User: A tryptophan on one of the target's helices meets both a loop and a helix of this 82-residue minibinder. The target is the ribosomal protein S18 acetylase RimI, from Bacillaceae.

Target sequence: MTIRNAKVEDARKIAELHIEGWRRAYDGIFPEDVLKELDVTDWTTWWSDMLQQSQVITKIVVSEYGTIVGVVSGGPLRDSFISGYDGELYAIYLAPEVQGTGLGRKLFLSMAGQLQEYGFTSMIVWLAVKNETRYFYEKYGPVEVKRVINQYGVEDAAYGYTLQNLTDIERT

Starting binder: MSSAELIELAELFLKAALLSEEELDELEEKFEEAEESYEEYVEEYGEDDEEENEDGLTMTQVFRYVRRAYNMFRIVRYERKN

This is the structural model for those sequences.
């Protein structure tokens, strides 16, 4: 499997892969009719917009068969109320077939490295506090810099990372 | 809300990639307003009202588009934290 920067032309393929994965993964989390109404054209528009932002870094994982099985995006910090941080990891998505293979770690560290190459010094990650993926992010020694309860009653936290610390972890 | 305002809201949901959490909360509030406005429209005119906007769309068709865009927005927000 290889990691490369996404191009605008990848938007449709990313959207196609995600919609099927979402219908399986989020069954029981979102109503079935919501998941069935997902429109690949809407999702392609979302990714097209993201991929055209010059400040946004998007990397994809391409399998040996040429299929897209993962995506990570990041860029400038979007939350103007968090001080002392300059970058953000926006999202990581892995197809269910490649979860638990160490690929999430590779994407996380690859984004951190790319942000550092672009002159960022830090990275924020937002996450739901009750989500089990929290333990993945805690491995890299974050500082919790903000916590909120959103309109759905879900407790979200912002974890802050120093990019140099992540580079030091990568060397081990 | 007019059909033009509803279409504009749907487009905001589809282009929300770089918005802050606070800006996303504002869009959630606008959807609540849109939903309330549509419920009032349906109560007065019915879901099968045939009056069309300048693009040939009924209010029910416009609101279906808004709801579809909103549902995609919800899943994207969920994934940002997973």
């Amino acid at each position: 499997m290889t990691i490369r920067n996404a191009k605008v032309e990848d938007a449709r393929k990313i959207a196609e892969l995600h919609i099927e994965g979402w219908r399986r993964a989020y069954d029981g989390i979102f109503p079935e009719d919501v998941l069935k109404e997902l429109d690949v054209t809407d999702w392609t528009t979302w990714w097209s917009d993201m991929l055209q932002q010059s400040q946004v870094i998007t990397k994809i994982v391409v399998s040996e068969y040429g299929t897209i099985v993962g995506v990570v995006s990041g860029g400038p910090l979007r939350d103007s109320f968090i001080s002392g941080y300059d970058g953000e990891l926006y999202a990581i998505y892995l197809a269910p077939e490649v979860q638990g293979t160490g690929l999430g770690r590779k994407l996380f560290l690859s984004m951190a490295g790319q942000l550092q190459e672009y002159g960022f010094t830090s990275m924020i990650v937002w996450l739901a506090v009750k989500n089990e993926t929290r333990y993945f992010y805690e491995k890299y020694g974050p500082v919790e810099v903000k916590r909120v309860i959103n309109q759905y009653g879900v407790e979200d936290a912002a974890y802050g990372y120093t990019l140099q610390n992540l580079t030091d972890i990568e060397r081990t | 809300m007019s059909s033009a305002e509803l279409i504009e809201l749907a487009e905001l949901f589809l282009k929300a990639a770089l918005l802050s959490e606070e800006e996303l909360d504002e869009l959630e509030e606008k959807f609540e307003e849109a939903e309330e406005s549509y419920e009032e429209y349906v109560e007065e005119y019915g879901e099968d009202d045939e009056e069309e906007n300048e693009d040939g769309l009924t209010m029910t068709q416009v609101f279906r588009y808004v709801r579809r865009a909103y549902n995609m927005f919800r899943i994207v927000r969920y994934e940002r934290k997973n």

What surrounds that tryptophan?

Advisor: It is Trp46, part of an aromatic target surface with Trp22, Tyr26, Phe30 and Trp43, bordered by acidic residues such as Asp42. The binder's third helix lies along this surface, joined by the end of helix 1 and the following loop. All structures and binding effects here are computed rather than measured. Each trial is compared with the baseline, the best design so far.

User: What does Lys81Arg do, at the end of helix 3?

Advisor: It ranks better and becomes the baseline. Arginine keeps lysine's packing against target Trp126 and its salt bridge to Asp156, and also reaches Leu127. Its broader tip may fit better, though binder Glu21 and Asn82 also gain hydrogen bonds.

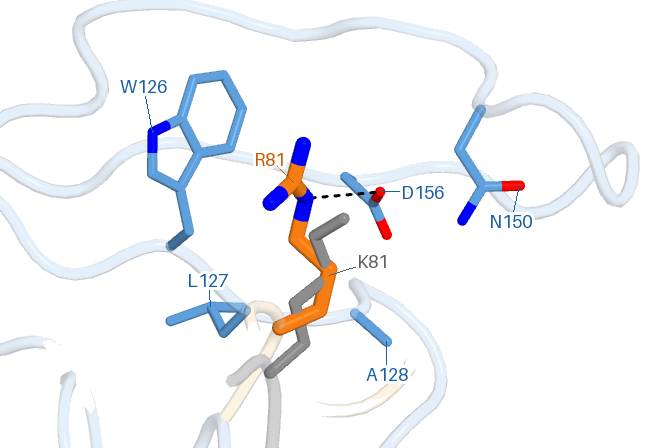
Lys81Arg, with the old side chain gray, the new one orange and target residues, including Trp126, Leu127 and Asp156, blue. Each close-up shows one of several predicted models, with close polar atoms joined by dashes; the description keeps to bonds found in a majority of the models.

User: And Glu79Ile, in the same helix?

Advisor: Predicted affinity decreases sharply, so glutamate stays. It lies against target Trp22 and hydrogen bonds to it, whereas the mutant cannot be placed reliably. Isoleucine cannot accept that bond, which may explain the loss.

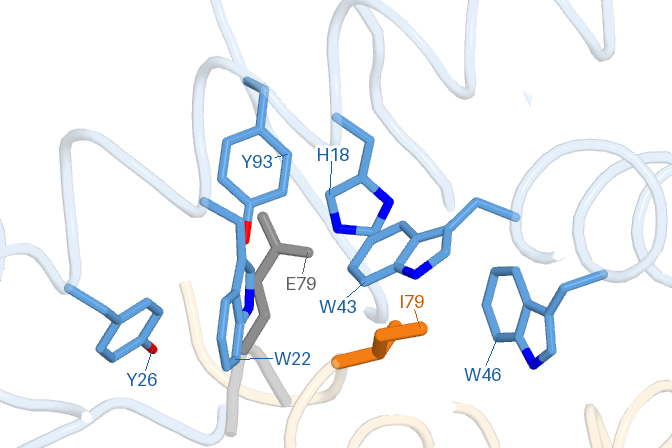
Glu79Ile near target His18, Trp22 and Tyr93.

User: What about Arg77Met, also in helix 3?

Advisor: It ranks worse and is dropped. Arginine touches target Gln151 and forms a hydrogen bond with it. Methionine lacks that donor, a plausible cause, although its own position is uncertain.

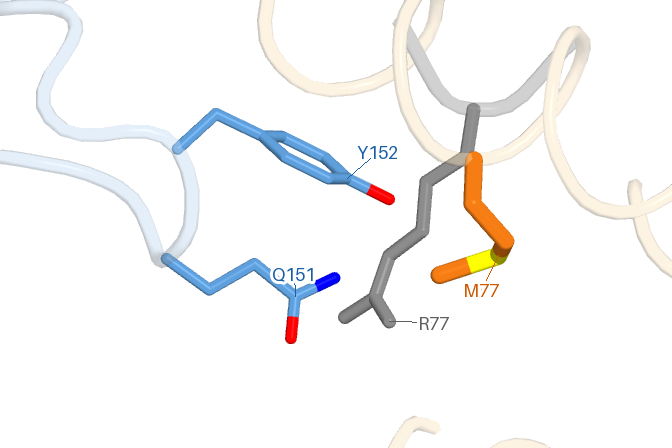
Arg77Met beside target Gln151 and Tyr152.

User: How does Leu14Tyr fare in helix 1?

Advisor: It is predicted to bind far more tightly and is carried forward. Leucine rests against target Asp42, while tyrosine instead makes a backbone hydrogen bond with Trp46. Binder Ile75 gains contact with target Trp43, but other contacts disappear, so these changes do not readily explain so large a gain.

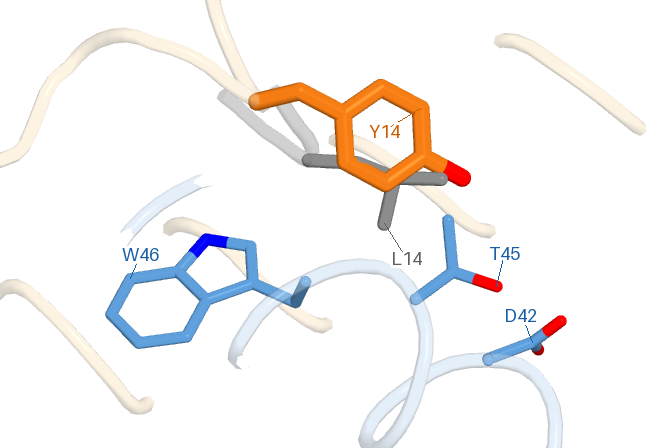
Leu14Tyr with target Asp42, Thr45 and Trp46.

User: What happens with Arg74Met in helix 3?

Advisor: It underperforms in silico, and arginine remains. Both side chains lean on target Phe30. Elsewhere some contacts form, while binder Asn82 loses its hydrogen bonds to the backbone of target Tyr90 and Ile92. The local packing offers no clear explanation.

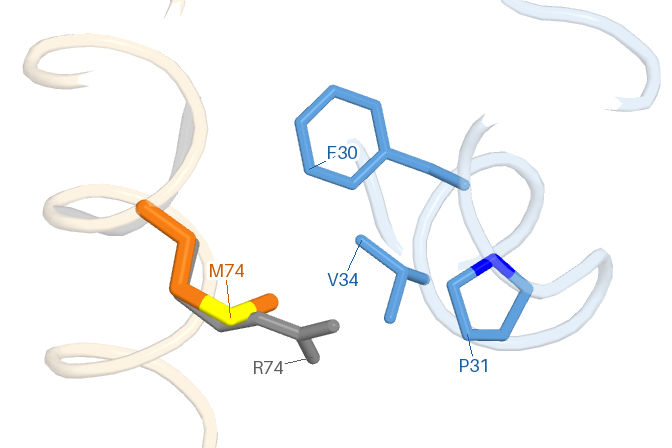
Arg74Met near target Phe30, Pro31 and Val34.

User: And Tyr78Ser, one helical turn along?

Advisor: The design ranks far worse, so tyrosine is retained. Its ring nestles against target Tyr26, Ile29 and Phe30. The serine variant has no dependable modelled arrangement, but such a small polar group probably cannot cover this hydrophobic patch.

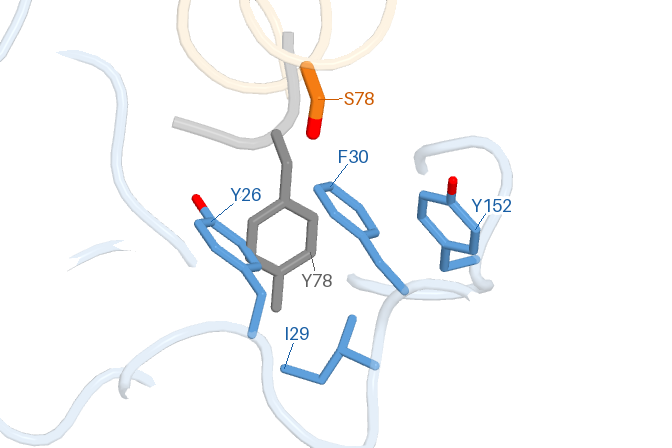
Tyr78Ser among target Tyr26, Ile29, Phe30 and Tyr152.

User: Back at the helix's end, what does Arg81Gln do?

Advisor: It is predicted to bind much more weakly and is discarded. In this baseline, arginine contacts target Asp156 and forms a salt bridge with it. Glutamine's placement is unresolved. Being shorter, neutral and polar, it may offer neither charge pairing nor enough nonpolar surface.

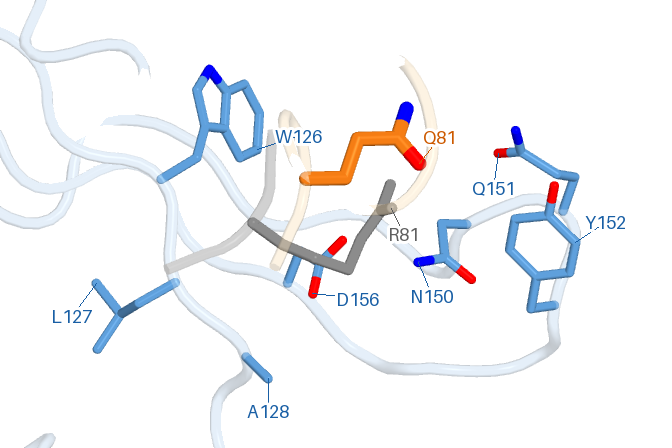
Arg81Gln near target Trp126, Asn150 and Asp156.

User: What about Ala16Asn, in the loop after helix 1?

Advisor: Predicted affinity increases, and the mutation joins the baseline. Alanine makes no lasting target contact, whereas asparagine hydrogen bonds to target Trp46. Binder Tyr14 and Lys15 also engage target Asp42 and Asp49, respectively. Some packing is lost elsewhere, but the new bond may help seat this loop.

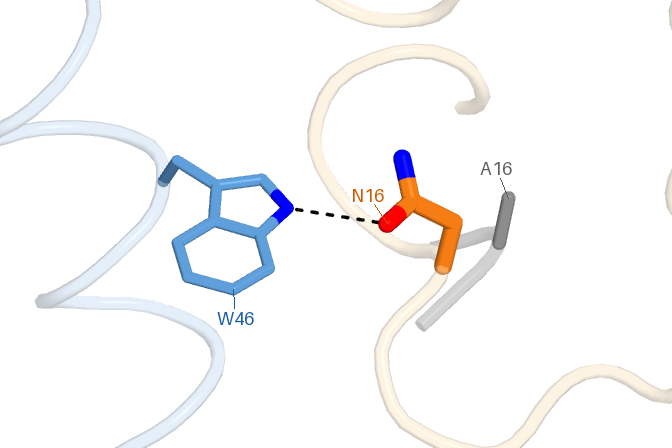
Ala16Asn beside target Trp46.

User: And Ala17Gly, next door?

Advisor: It underperforms badly in silico, so alanine stays. Alanine touches target Met50 and makes a backbone hydrogen bond to target Arg78. No reliable binding geometry emerges with glycine, which removes the methyl group and probably loosens the loop.

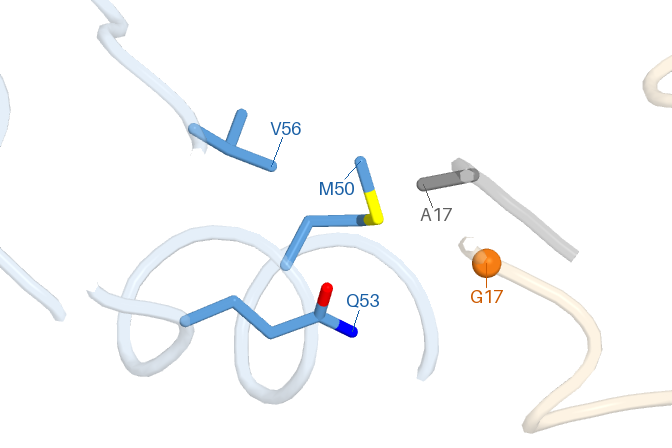
Ala17Gly with target Met50, Gln53 and Val56.

User: How do Arg74Leu, Ile75Trp and Arg81Lys fare together in helix 3?

Advisor: They rank far worse, and none is kept. Leu74 gives up arginine's contact with target Phe30 and only grazes Tyr152. Trp75 keeps isoleucine's aromatic partners and spreads onto target Val34, Leu35 and Leu38. Lys81 preserves arginine's contacts, here including a salt bridge to target Asp79. Binder Arg68, meanwhile, loses its hold on target Glu37. The bulky tryptophan may shift the helix, but this trial cannot separate the mutations.

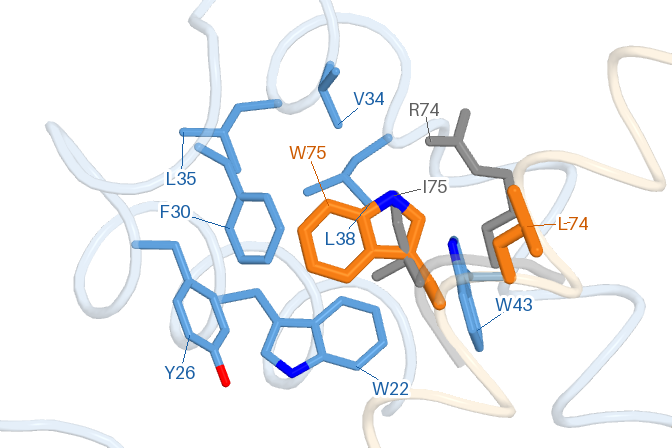
Ile75Trp and Arg74Leu near target Trp22, Phe30, Val34 and Leu38.

User: What does Arg68Gln do, earlier in that helix?

Advisor: Predicted affinity decreases greatly, leaving the baseline unchanged. Arginine forms salt bridges with target Asp39 and Asp42 and hydrogen bonds to the backbone of Glu37. Glutamine still touches Glu37 and hydrogen bonds to Asp42, but a neutral amide seems a poor substitute for positive charge on this acidic patch.

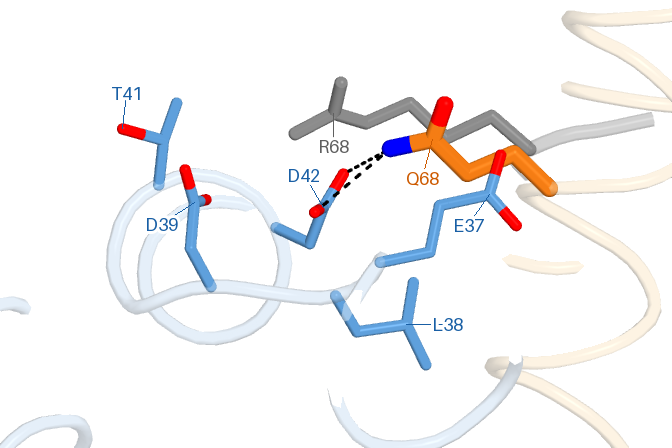
Arg68Gln among target Glu37, Asp39 and Asp42.

User: And Arg81Met, at the helix's end?

Advisor: It ranks about the same, so arginine stays. Methionine loses the salt bridge to target Asp79 but still lies against target Trp126 and Asp156. This suggests that a long nonpolar side chain can serve without a charge. Glutamine may be too polar to do likewise, though its trial uses an earlier baseline.

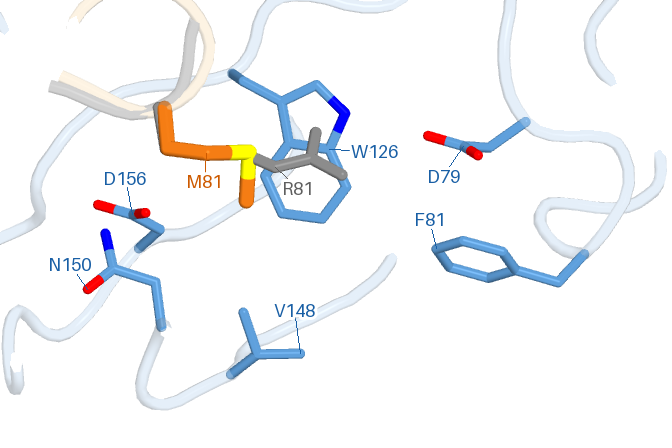
Arg81Met with target Asp79, Trp126 and Asp156.

User: What about Ile75Asp, within helix 3?

Advisor: It is predicted to bind far more weakly and is set aside. Isoleucine sits among target Trp22, Tyr26, Phe30 and Trp43, while aspartate reaches only the tryptophans. Burying a charge among these rings is probably costly, and binder Ala17 and Arg68 also lose hydrogen bonds.

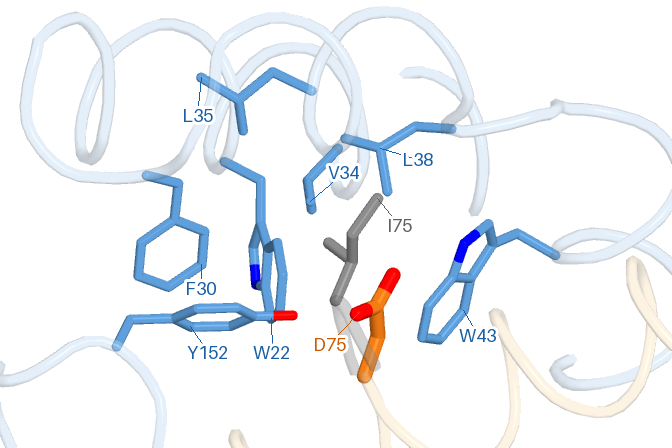
Ile75Asp near target Trp22, Phe30 and Trp43.

User: How does Asn16Met fare in the loop?

Advisor: It ranks far worse, and asparagine remains. The hydrogen bond to target Trp46 disappears, and methionine finds no steady partner. Binder Phe13 now touches that tryptophan, but Tyr14 and Lys15 let go of target Asp42 and Asp49. This supports the idea that asparagine organizes the loop.

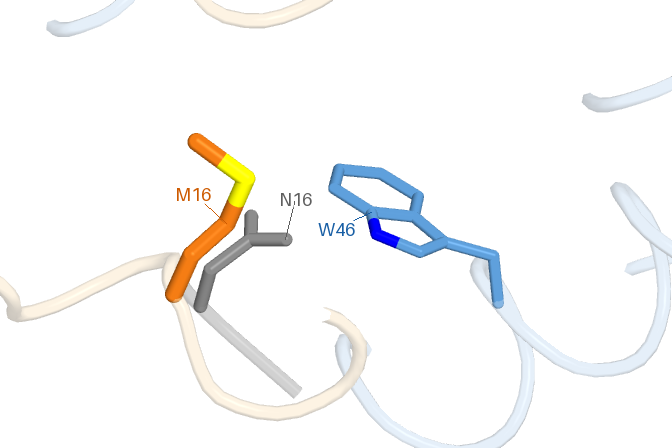
Asn16Met beside target Trp46.

User: What happens with Ala69Leu, Ile75Val and Val76Leu together in helix 3?

Advisor: The combination outperforms the baseline in silico and is adopted. Leu69 reaches target Asp42, where alanine has no stable contact. Val75 keeps target Trp22, Phe30 and Trp43 but loses Tyr26, and Leu76, like valine, meets target Trp43 and Trp46. Binder Arg81 regains its salt bridge to target Asp156, while Arg68 loses the one to target Asp39. Redistributing nonpolar bulk may improve the fit, but no single mutation can be credited.

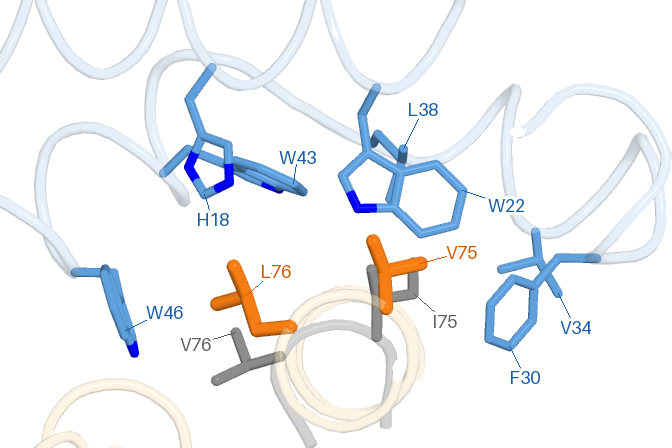
Ile75Val and Val76Leu among target Trp22, Phe30, Trp43 and Trp46.

User: Which design is best overall?

Advisor: The one carrying Leu14Tyr, Ala16Asn, Ala69Leu, Ile75Val, Val76Leu and Lys81Arg. It ranks far better than the start, and its interface is predicted with confidence.

Final binder: MSSAELIELAELFYKNALLSEEELDELEEKFEEAEESYEEYVEEYGEDDEEENEDGLTMTQVFRYVRRLYNMFRVLRYERRN

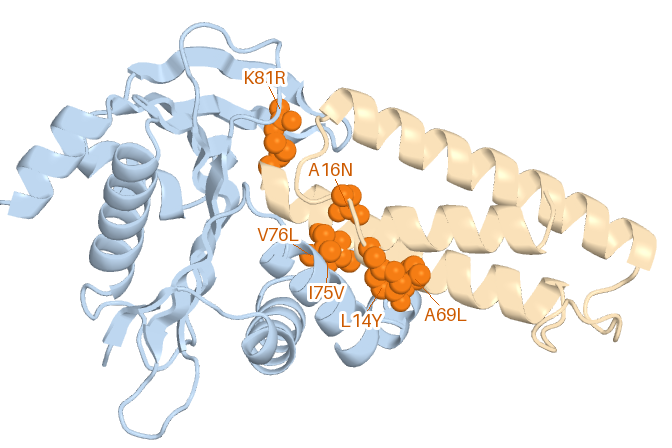
The whole final complex, with the target pale blue, the binder pale orange and side chains that differ from the start as orange spheres.

User: What does this target want from a binder?

Advisor: The predictions favor a helix that covers the target's aromatic surface with moderately sized nonpolar side chains at binder positions 72, 75 and 76 and an aromatic ring at 78. Around that core, they favor Arg68 facing the acidic patch, arginines at 74 and 77, and a hydrogen-bonding glutamate at 79, whose final partners are target His18 and Tyr93. Binder position 81 suits a long side chain against target Trp126, either arginine or methionine.

Near the target's Trp46, they favor binder Tyr14, a hydrogen-bonding Asn16 and a small Ala17. They disfavor stripping away packing with Gly17 or Ser78, burying aspartate at 75, placing glutamine at 68 or 81, and swapping the polar side chains at 16, 74, 77 or 79 for the nonpolar ones tried.